# Designing a minibinder against a molluscan gamma-glutamylcyclotransferase

How does a small helical protein grip a surface that mixes greasy side chains with exposed backbone and scattered charges? This site on a molluscan gamma-glutamylcyclotransferase poses that problem: a binder must cover nonpolar patches without stranding the polar groups between them. All structures and binding outcomes here are computational estimates, and none has been measured.

Target sequence: MEGRYFMYFAYGSNLLRQRLTLQNPSAQFQAIGKLQNYRLNFKSPSDPSRSRWRGGAATIEPHSGGVVWGVVWKLNETDKESLDRQESVYDPIFVDVITPDNQNHNCRTYMMQEAYITDKYDNRPSPHYKDVLVKGAQQNSIPPTYIEYLQNVEDNGYSGEIPVYNSVMDTLNSGS

Starting binder: MSRSERERFIRSAVAYAEQVRLADDDEKREAILEFYIEDLPPGVREAFRREFRRYLRRRRRRQ

Folding the sequences together gives this model.
């Protein structure tokens, strides 16, 4: 039997292939897609000063009439545990994603656990996290108005180094 | 939405169609555009369709 695969809908830092493949090397682009009746939001599940991205991370929330754009990736089933560990403050859920040519994909995605939904901390993403989202959306030809929306998300102005961001940019700049 | 914004959408939809090798005819390009704009108000979508048809006519003349 050939290897088993699953479809994964990404709307955060995993919009950028070079970010996703750092920990999920089997990832293959399938399509851009949209998730209806959700909205994108940013939440800080812990103190941003100690977080990987130094700011809030993307999540989705049920929201009648809303649309979240993202990328549908195909991953090998053996990467599922790695992806779940990467998304430790999230629960896996299954959503129907509409792609070009009117195909409908039932995709695994991740929604931040309610226990981590708080306004205790500054929820704004770091400039680095926002840059990864924008680059991923640009890389995959997500619609220009959605890219502009992402560019206009207020960030927290953090100007220090973020090791995971440097790794992603090193990969991106090396031509991968 | 401005005319330049609509043109950027049209170019993005065409680029996507080429990237995924669905770009061999204008009907497929139009389906991609419709996917990009389907959540916009009807009048806005009609403006996109008019500009898309104009874009295709210009592109054919250059070829």
């Amino acid at each position: 039997m050939e290897g088993r695969y699953f479809m994964y809908f990404a709307y955060g830092s995993n919009l950028l292939r070079q970010r996703l493949t750092l920990q999920n090397p089997s990832a293959q682009f399938q399509a851009i897609g949209k998730l209806q009746n959700y909205r994108l939001n940013f939440k800080s599940p812990s103190d941003p000063s100690r977080s990987r991205w130094r700011g809030g991370a993307a999540t989705i929330e049920p929201h009648s009439g809303g649309v979240v754009w993202g990328v549908v990736w195909k991953l090998n089933e053996t990467d599922k545990e790695s992806l779940d560990r990467q998304e430790s403050v999230y629960d896996p859920i299954f959503v129907d994603v509409i792609t070009p040519d009117n195909q409908n994909h039932n995709c695994r995605t991740y929604m931040m656990q309610e226990a981590y939904i708080t306004d205790k901390y500054d929820n704004r993403p770091s400039p680095h996290y926002k840059d990864v989202l924008v680059k991923g959306a640009q890389q995959n030809s997500i619609p220009p108005t959605y890219i502009e929306y992402l560019q206009n998300v207020e960030d927290n102005g953090y100007s220090g180094e973020i090791p995971v961001y440097n790794s992603v940019m090193d990969t991106l700049n090396s031509g991968s | 939405m401005s005319r330049s914004e609509r043109e950027r959408f049209i170019r993005s939809a065409v680029a996507y169609a080429e990237q995924v090798r669905l770009a061999d005819d204008d009907e497929k390009r139009e389906a991609i555009l419709e996917f990009y704009i389907e959540d916009l108000p009807p009048g806005v979508r009609e403006a996109f369709r008019r500009e898309f048809r104009r874009y295709l006519r210009r592109r054919r003349r250059r070829q």

The 63-residue binder engages the target mainly through two helices. On helix 1, Arg8, Phe9 and Ser12 meet the target's Pro143–Thr145 stretch, while Tyr16 reaches toward target Phe29 and Ile32. On helix 2, Phe35 and Tyr36 cover neighbouring surface, and Glu38 and the following loop's Asp39 pair with target Lys34.

Each candidate mutates the parent sequence, the best binder so far, and is compared with it. Mutations always refer to the binder.

## 1. Phe9Tyr + Ser12Gln

Predicted affinity falls. In the parent, Phe9 rests on target Pro143, Pro144 and Thr145, and Ser12 touches Pro144. The candidate cannot be placed reliably, so its contacts are unknown. Glutamine may be too long for position 12, but this pair cannot separate the two mutations.

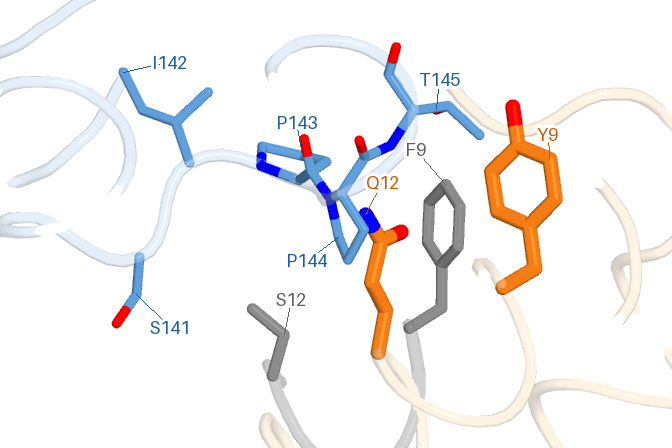
Phe9Tyr and Ser12Gln overlaid on the parent's pose near target Ser141–Thr145, with old side chains gray, new ones orange and target residues blue. In every panel, a dashed line is a polar contact in that particular model; the description keeps to bonds found in a majority of the models.

## 2. Arg8Glu + Phe9Tyr

This pair gives a predicted gain and becomes the parent sequence. Glu8 touches target Pro144 as arginine did, despite the reversed charge. Tyr9 keeps the ring's contacts and adds a hydrogen bond to target Thr145, while binder Tyr16 picks up target Ala31. Either mutation could be responsible. Since tyrosine is accepted here, suspicion for the previous loss shifts toward Gln12.

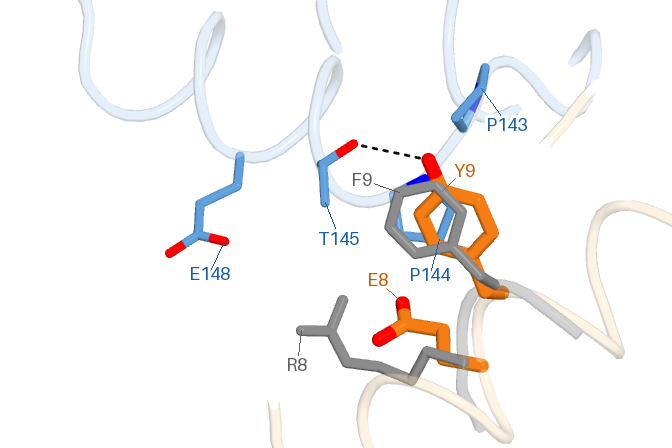
Arg8Glu and Phe9Tyr beside target Pro143, Pro144, Thr145 and Glu148.

## 3. Ser12Tyr + Gln19Asn

The predicted loss is large, and no dependable binding arrangement emerges. A bulky ring replaces the serine against target Pro144, and the amide that touched target Phe29 is shortened. Crowding at position 12 would fit both this result and candidate 1, although Asn19 may contribute.

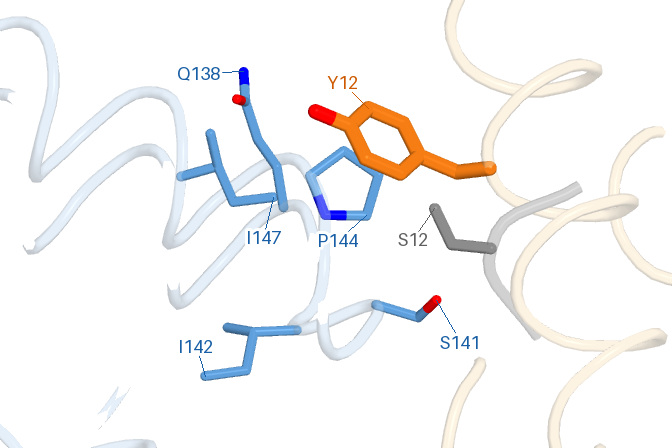
Ser12Tyr among target Gln138, Ser141, Ile142, Pro144 and Ile147.

## 4. Ser12Ala + Gln19Arg

The candidate is predicted to bind more tightly, and both mutations are carried forward. Ala12 only grazes target Ser141 and Pro144. Arg19 preserves the contact with target Phe29 and adds a hydrogen bond to target Asn140. Arginine plausibly suits this spot because its long stem can lie along a ring while its tip reaches a polar partner, though its share of the gain is not isolated.

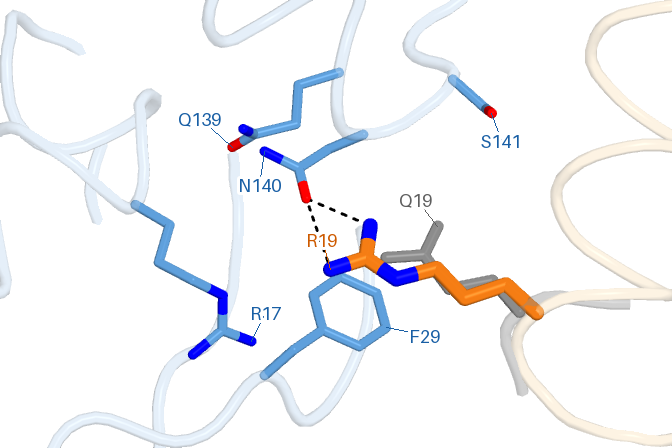
Gln19Arg near target Arg17, Phe29, Gln139, Asn140 and Ser141.

## 5. Tyr16Trp + Glu38Gly

Predicted affinity drops sharply, leaving the binder's position uncertain. The parent's Tyr16 fits among target Phe29, Ala31, Ile32 and Pro100, where tryptophan may be too wide. Glycine removes the side chain that forms a salt bridge with target Lys34, and it also tends to loosen helices. Either change could be costly.

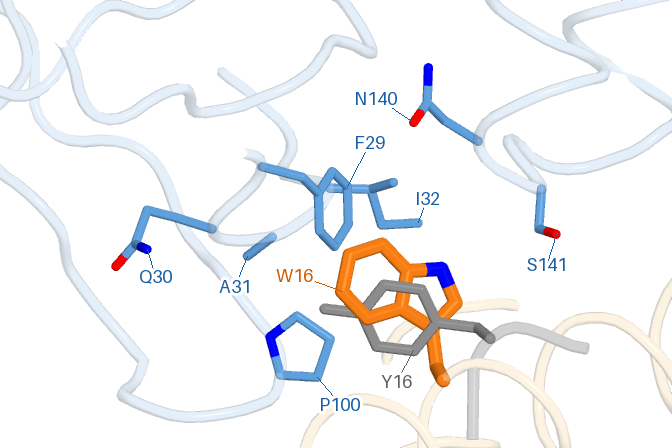
Tyr16Trp surrounded by target Phe29–Ile32, Pro100, Asn140 and Ser141.

## 6. Phe35Leu

This single mutation brings a large predicted loss, with no trustworthy model of the complex. Phe35 spans target Ile32, Lys34, Trp69, Ile98, Thr99 and Pro100, and its backbone hydrogen-bonds to Lys34. Leucine is also hydrophobic, so the patch probably needs the reach and flat shape of the ring.

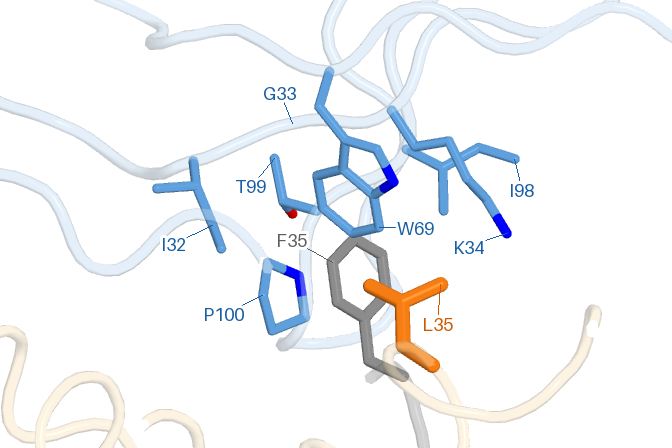
Phe35Leu facing target Ile32–Lys34, Trp69 and Ile98–Pro100.

## 7. Lys28Val

The predicted effect is negative. Neither side chain has a lasting contact with the target, so the interface offers no explanation. Valine branches close to the backbone and favors helices less than lysine does, which might unsettle helix 2.

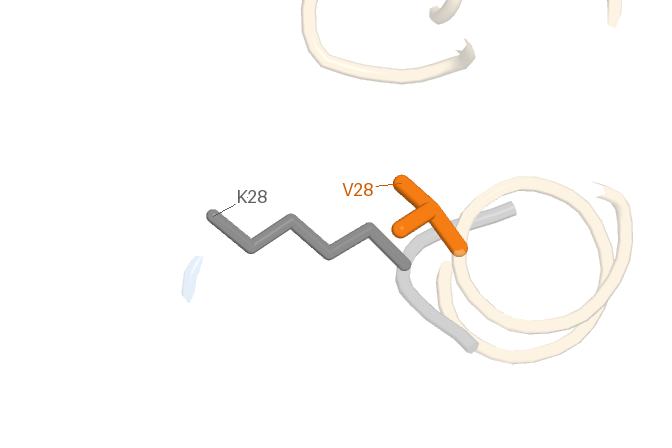
Lys28Val, with no target residue near enough to draw.

## 8. Glu38Asp

Predicted affinity is essentially unchanged, and the parent stays. Aspartate is shorter than glutamate but still forms the salt bridge with target Lys34. The charge appears to matter more than the exact length.

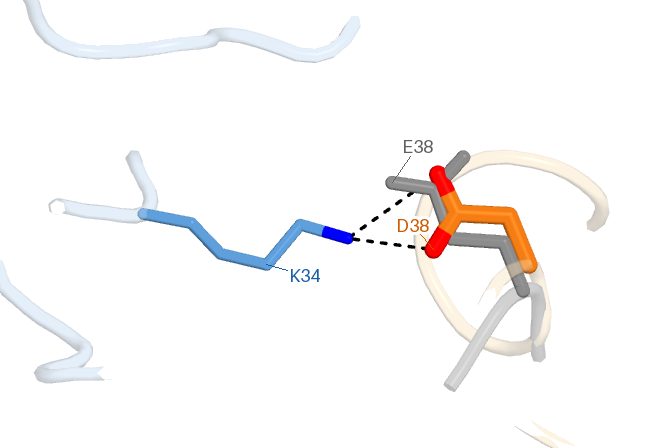
Glu38Asp beside target Lys34.

## 9. Arg19Leu + Glu38Trp

The candidate is predicted to bind much more weakly, and its placement is unresolved. Leucine cannot supply arginine's hydrogen bond to target Asn140, and tryptophan cannot form a salt bridge with target Lys34. Both polar links are removed together, so their separate costs remain unknown.

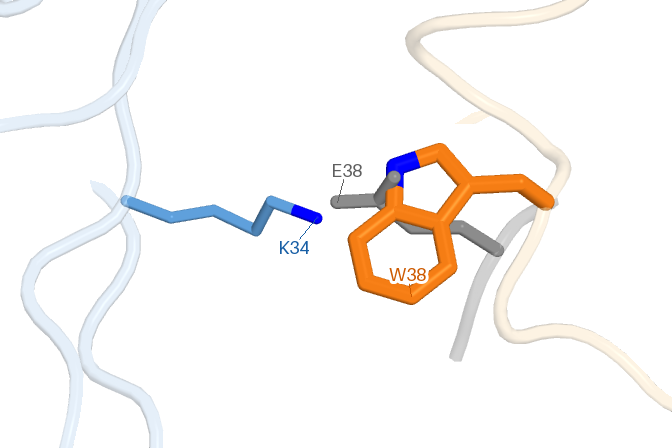
Glu38Trp overlaid on the parent's pose next to target Lys34.

## 10. Ile32Phe

Predicted affinity rises, making this the new parent sequence. The binder's Ile32 only brushed target Pro100, whereas Phe32 sits firmly against it. Aromatic faces pair well with proline rings, a likely source of the gain. Binder Ala12 also settles against target Pro144, and Tyr16 against target Ser141. The hydrogen bond from Tyr9 to target Thr145 disappears, suggesting that it is dispensable.

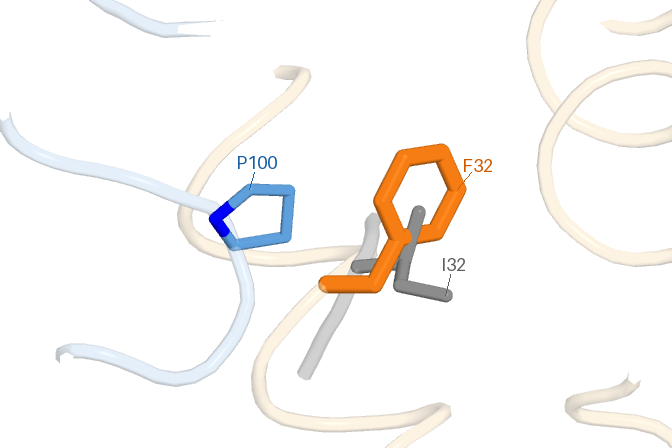
Ile32Phe next to target Pro100.

## 11. Glu8Met + Phe35Pro

The predicted effect is strongly negative. Met8 still touches target Pro144, but Pro35 retains only target Trp69 and Pro100 from phenylalanine's broad footprint. Contacts shift elsewhere too: binder Tyr9 leaves target Pro143, and Phe32 reaches target Asp101. Given the leucine result, position 35 is the likelier cause, especially since proline also disrupts helical hydrogen bonding.

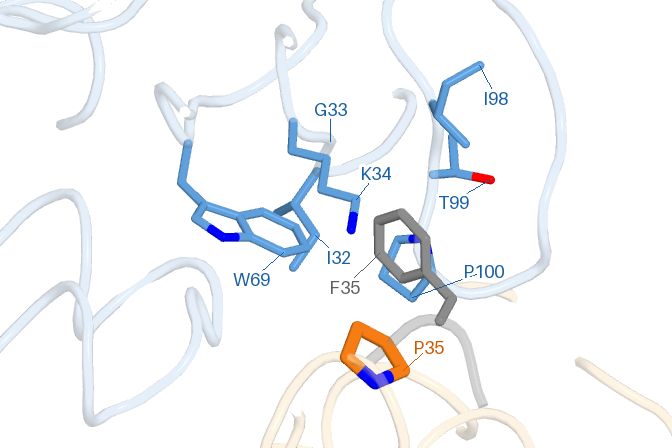
Phe35Pro opposite target Ile32–Lys34, Trp69 and Ile98–Pro100.

## 12. Ala31Arg + Phe48Met

Predicted affinity holds about level, and neither mutation is kept. Arg31, like alanine, merely skims target Pro100. Position 48, on helix 3, has no persistent target contact with either side chain. Both seem peripheral to recognition.

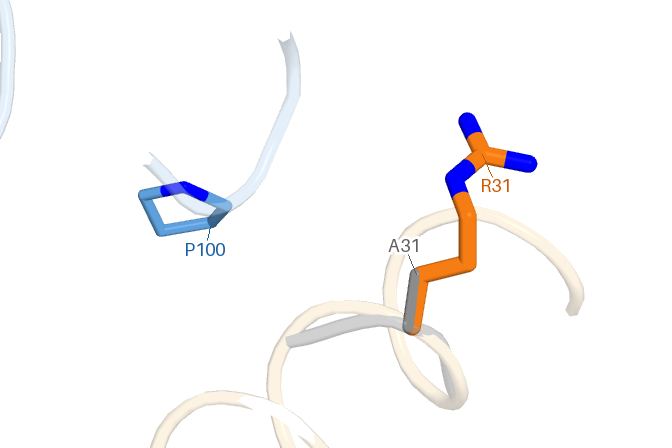
Ala31Arg near target Pro100.

## 13. Met1Leu + Tyr36Arg

Predicted affinity is far lower. Leu1 gives up methionine's faint contact with target Thr145. Arg36 keeps tyrosine's hydrogen bond to the target Ser141 backbone and its contact with Pro143, but loses target Ile32. Binder Phe35 also leaves target Gly33. The missing ring is the more plausible cause, suggesting that a hydrogen bond cannot stand in for nonpolar coverage here.

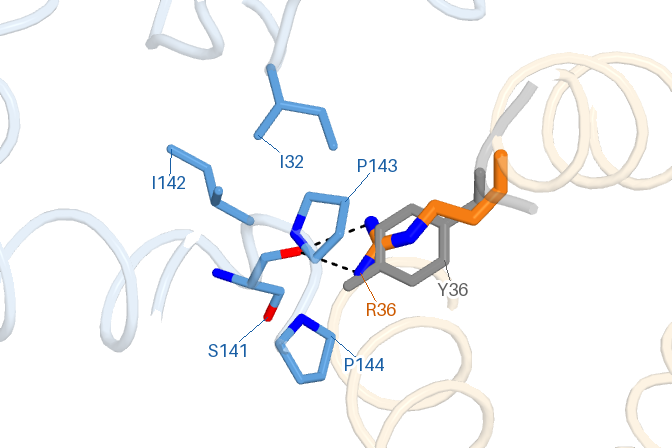
Tyr36Arg near target Ile32 and Ser141–Pro144.

## 14. Tyr16Val + Ala31Met

A large predicted loss follows. Val16 still touches target Ile32 and Ser141, but loses Phe29, Pro100 and tyrosine's hydrogen bond to the Ile32 backbone. Binder Ala12 also slips off target Pro144. Met31 remains marginal beside Pro100, as arginine was, so the shortened side chain at position 16 probably explains most of the loss.

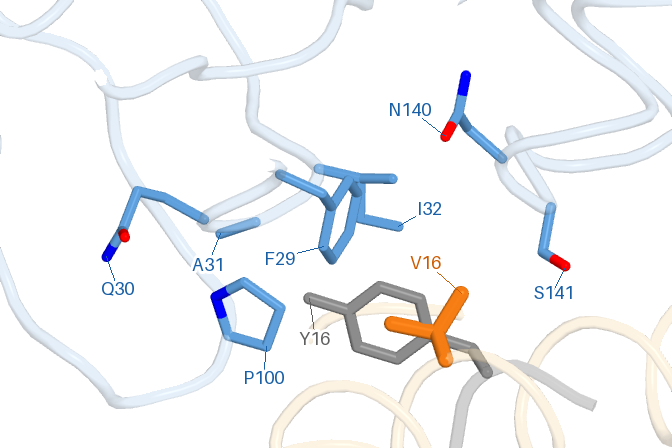
Tyr16Val among target Phe29–Ile32, Pro100, Asn140 and Ser141.

## 15. Ala13Val

Predicted affinity falls steeply, although neither residue consistently touches the target. Binder Ala12, Tyr16 and Phe35 lose contact with target Pro144, Ser141 and Gly33 respectively, while Tyr9 regains its hydrogen bond to target Thr145. The extra bulk may disturb how the binder's helices fit together and so displace the residues that face the target.

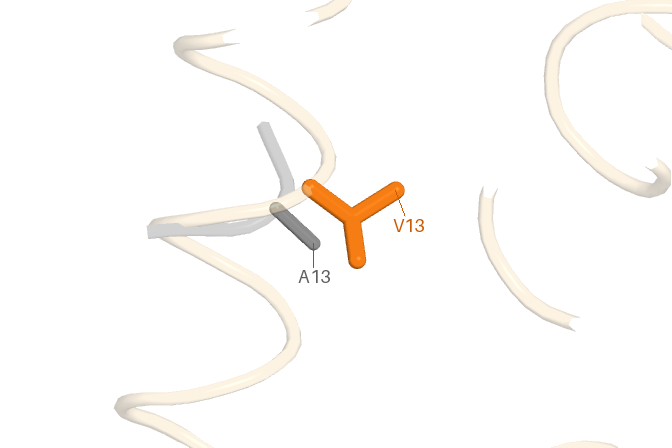
Ala13Val, with no target residue within drawing range.

## 16. Ser4Ala

There is no appreciable predicted change, so the parent is retained. Position 4, early in helix 1, stays clear of steady target contact. A backbone hydrogen bond appears between binder Phe32 and target Pro100, without evident benefit.

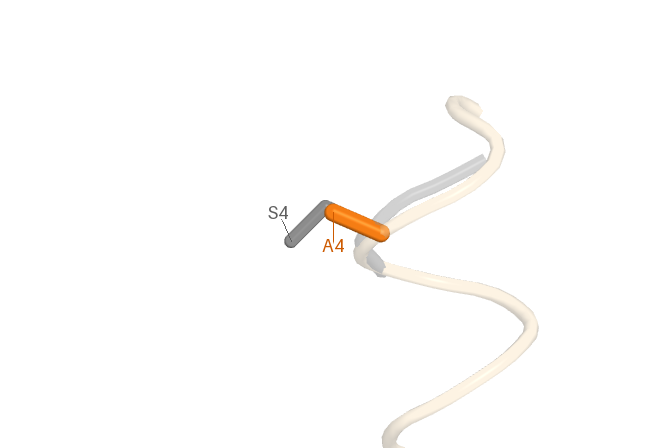
Ser4Ala, with no target residue close by.

## What this target wants from a binder

The best design is candidate 10, carrying Arg8Glu + Phe9Tyr + Ser12Ala + Gln19Arg + Ile32Phe. It is predicted to bind far more tightly than the starting binder, and its interface is modelled with confidence.

Final binder: MSRSEREEYIRAAVAYAERVRLADDDEKREAFLEFYIEDLPPGVREAFRREFRRYLRRRRRRQ

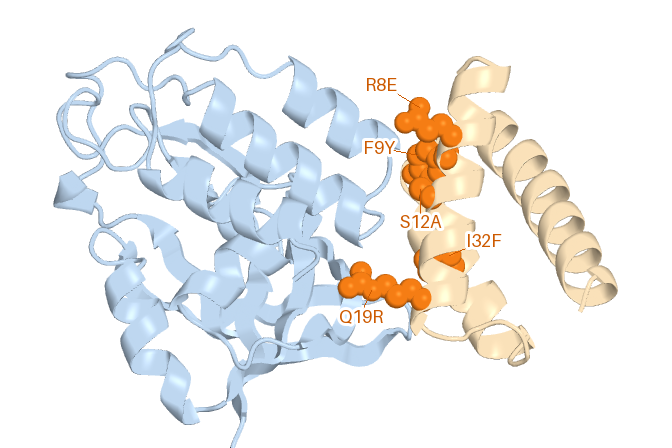
The final complex, with the target pale blue, the binder pale orange and side chains that differ from the start shown as orange spheres.

The predictions favor an aromatic centre. Binder Phe35 covers the patch around target Trp69 and Ile98, and Phe32 meets target Pro100. Tyr16 and Tyr36 combine ring contacts with hydrogen bonds to the target backbone at Ile32 and Ser141 respectively, while Tyr9 covers target Pro143–Thr145. Around these rings, the models prefer a small residue at binder position 12, arginine at 19 to reach target Phe29 and Asn140, and an acid of either length at 38, joining Asp39 against target Lys34.

The predictions argue against replacing the rings at 16, 35 and 36, enlarging position 12, or stripping the polar links at 19 and 38, though much of that evidence comes from paired mutations. They also disfavor valine at 13 and 28, where the cost seems to arise within the binder itself.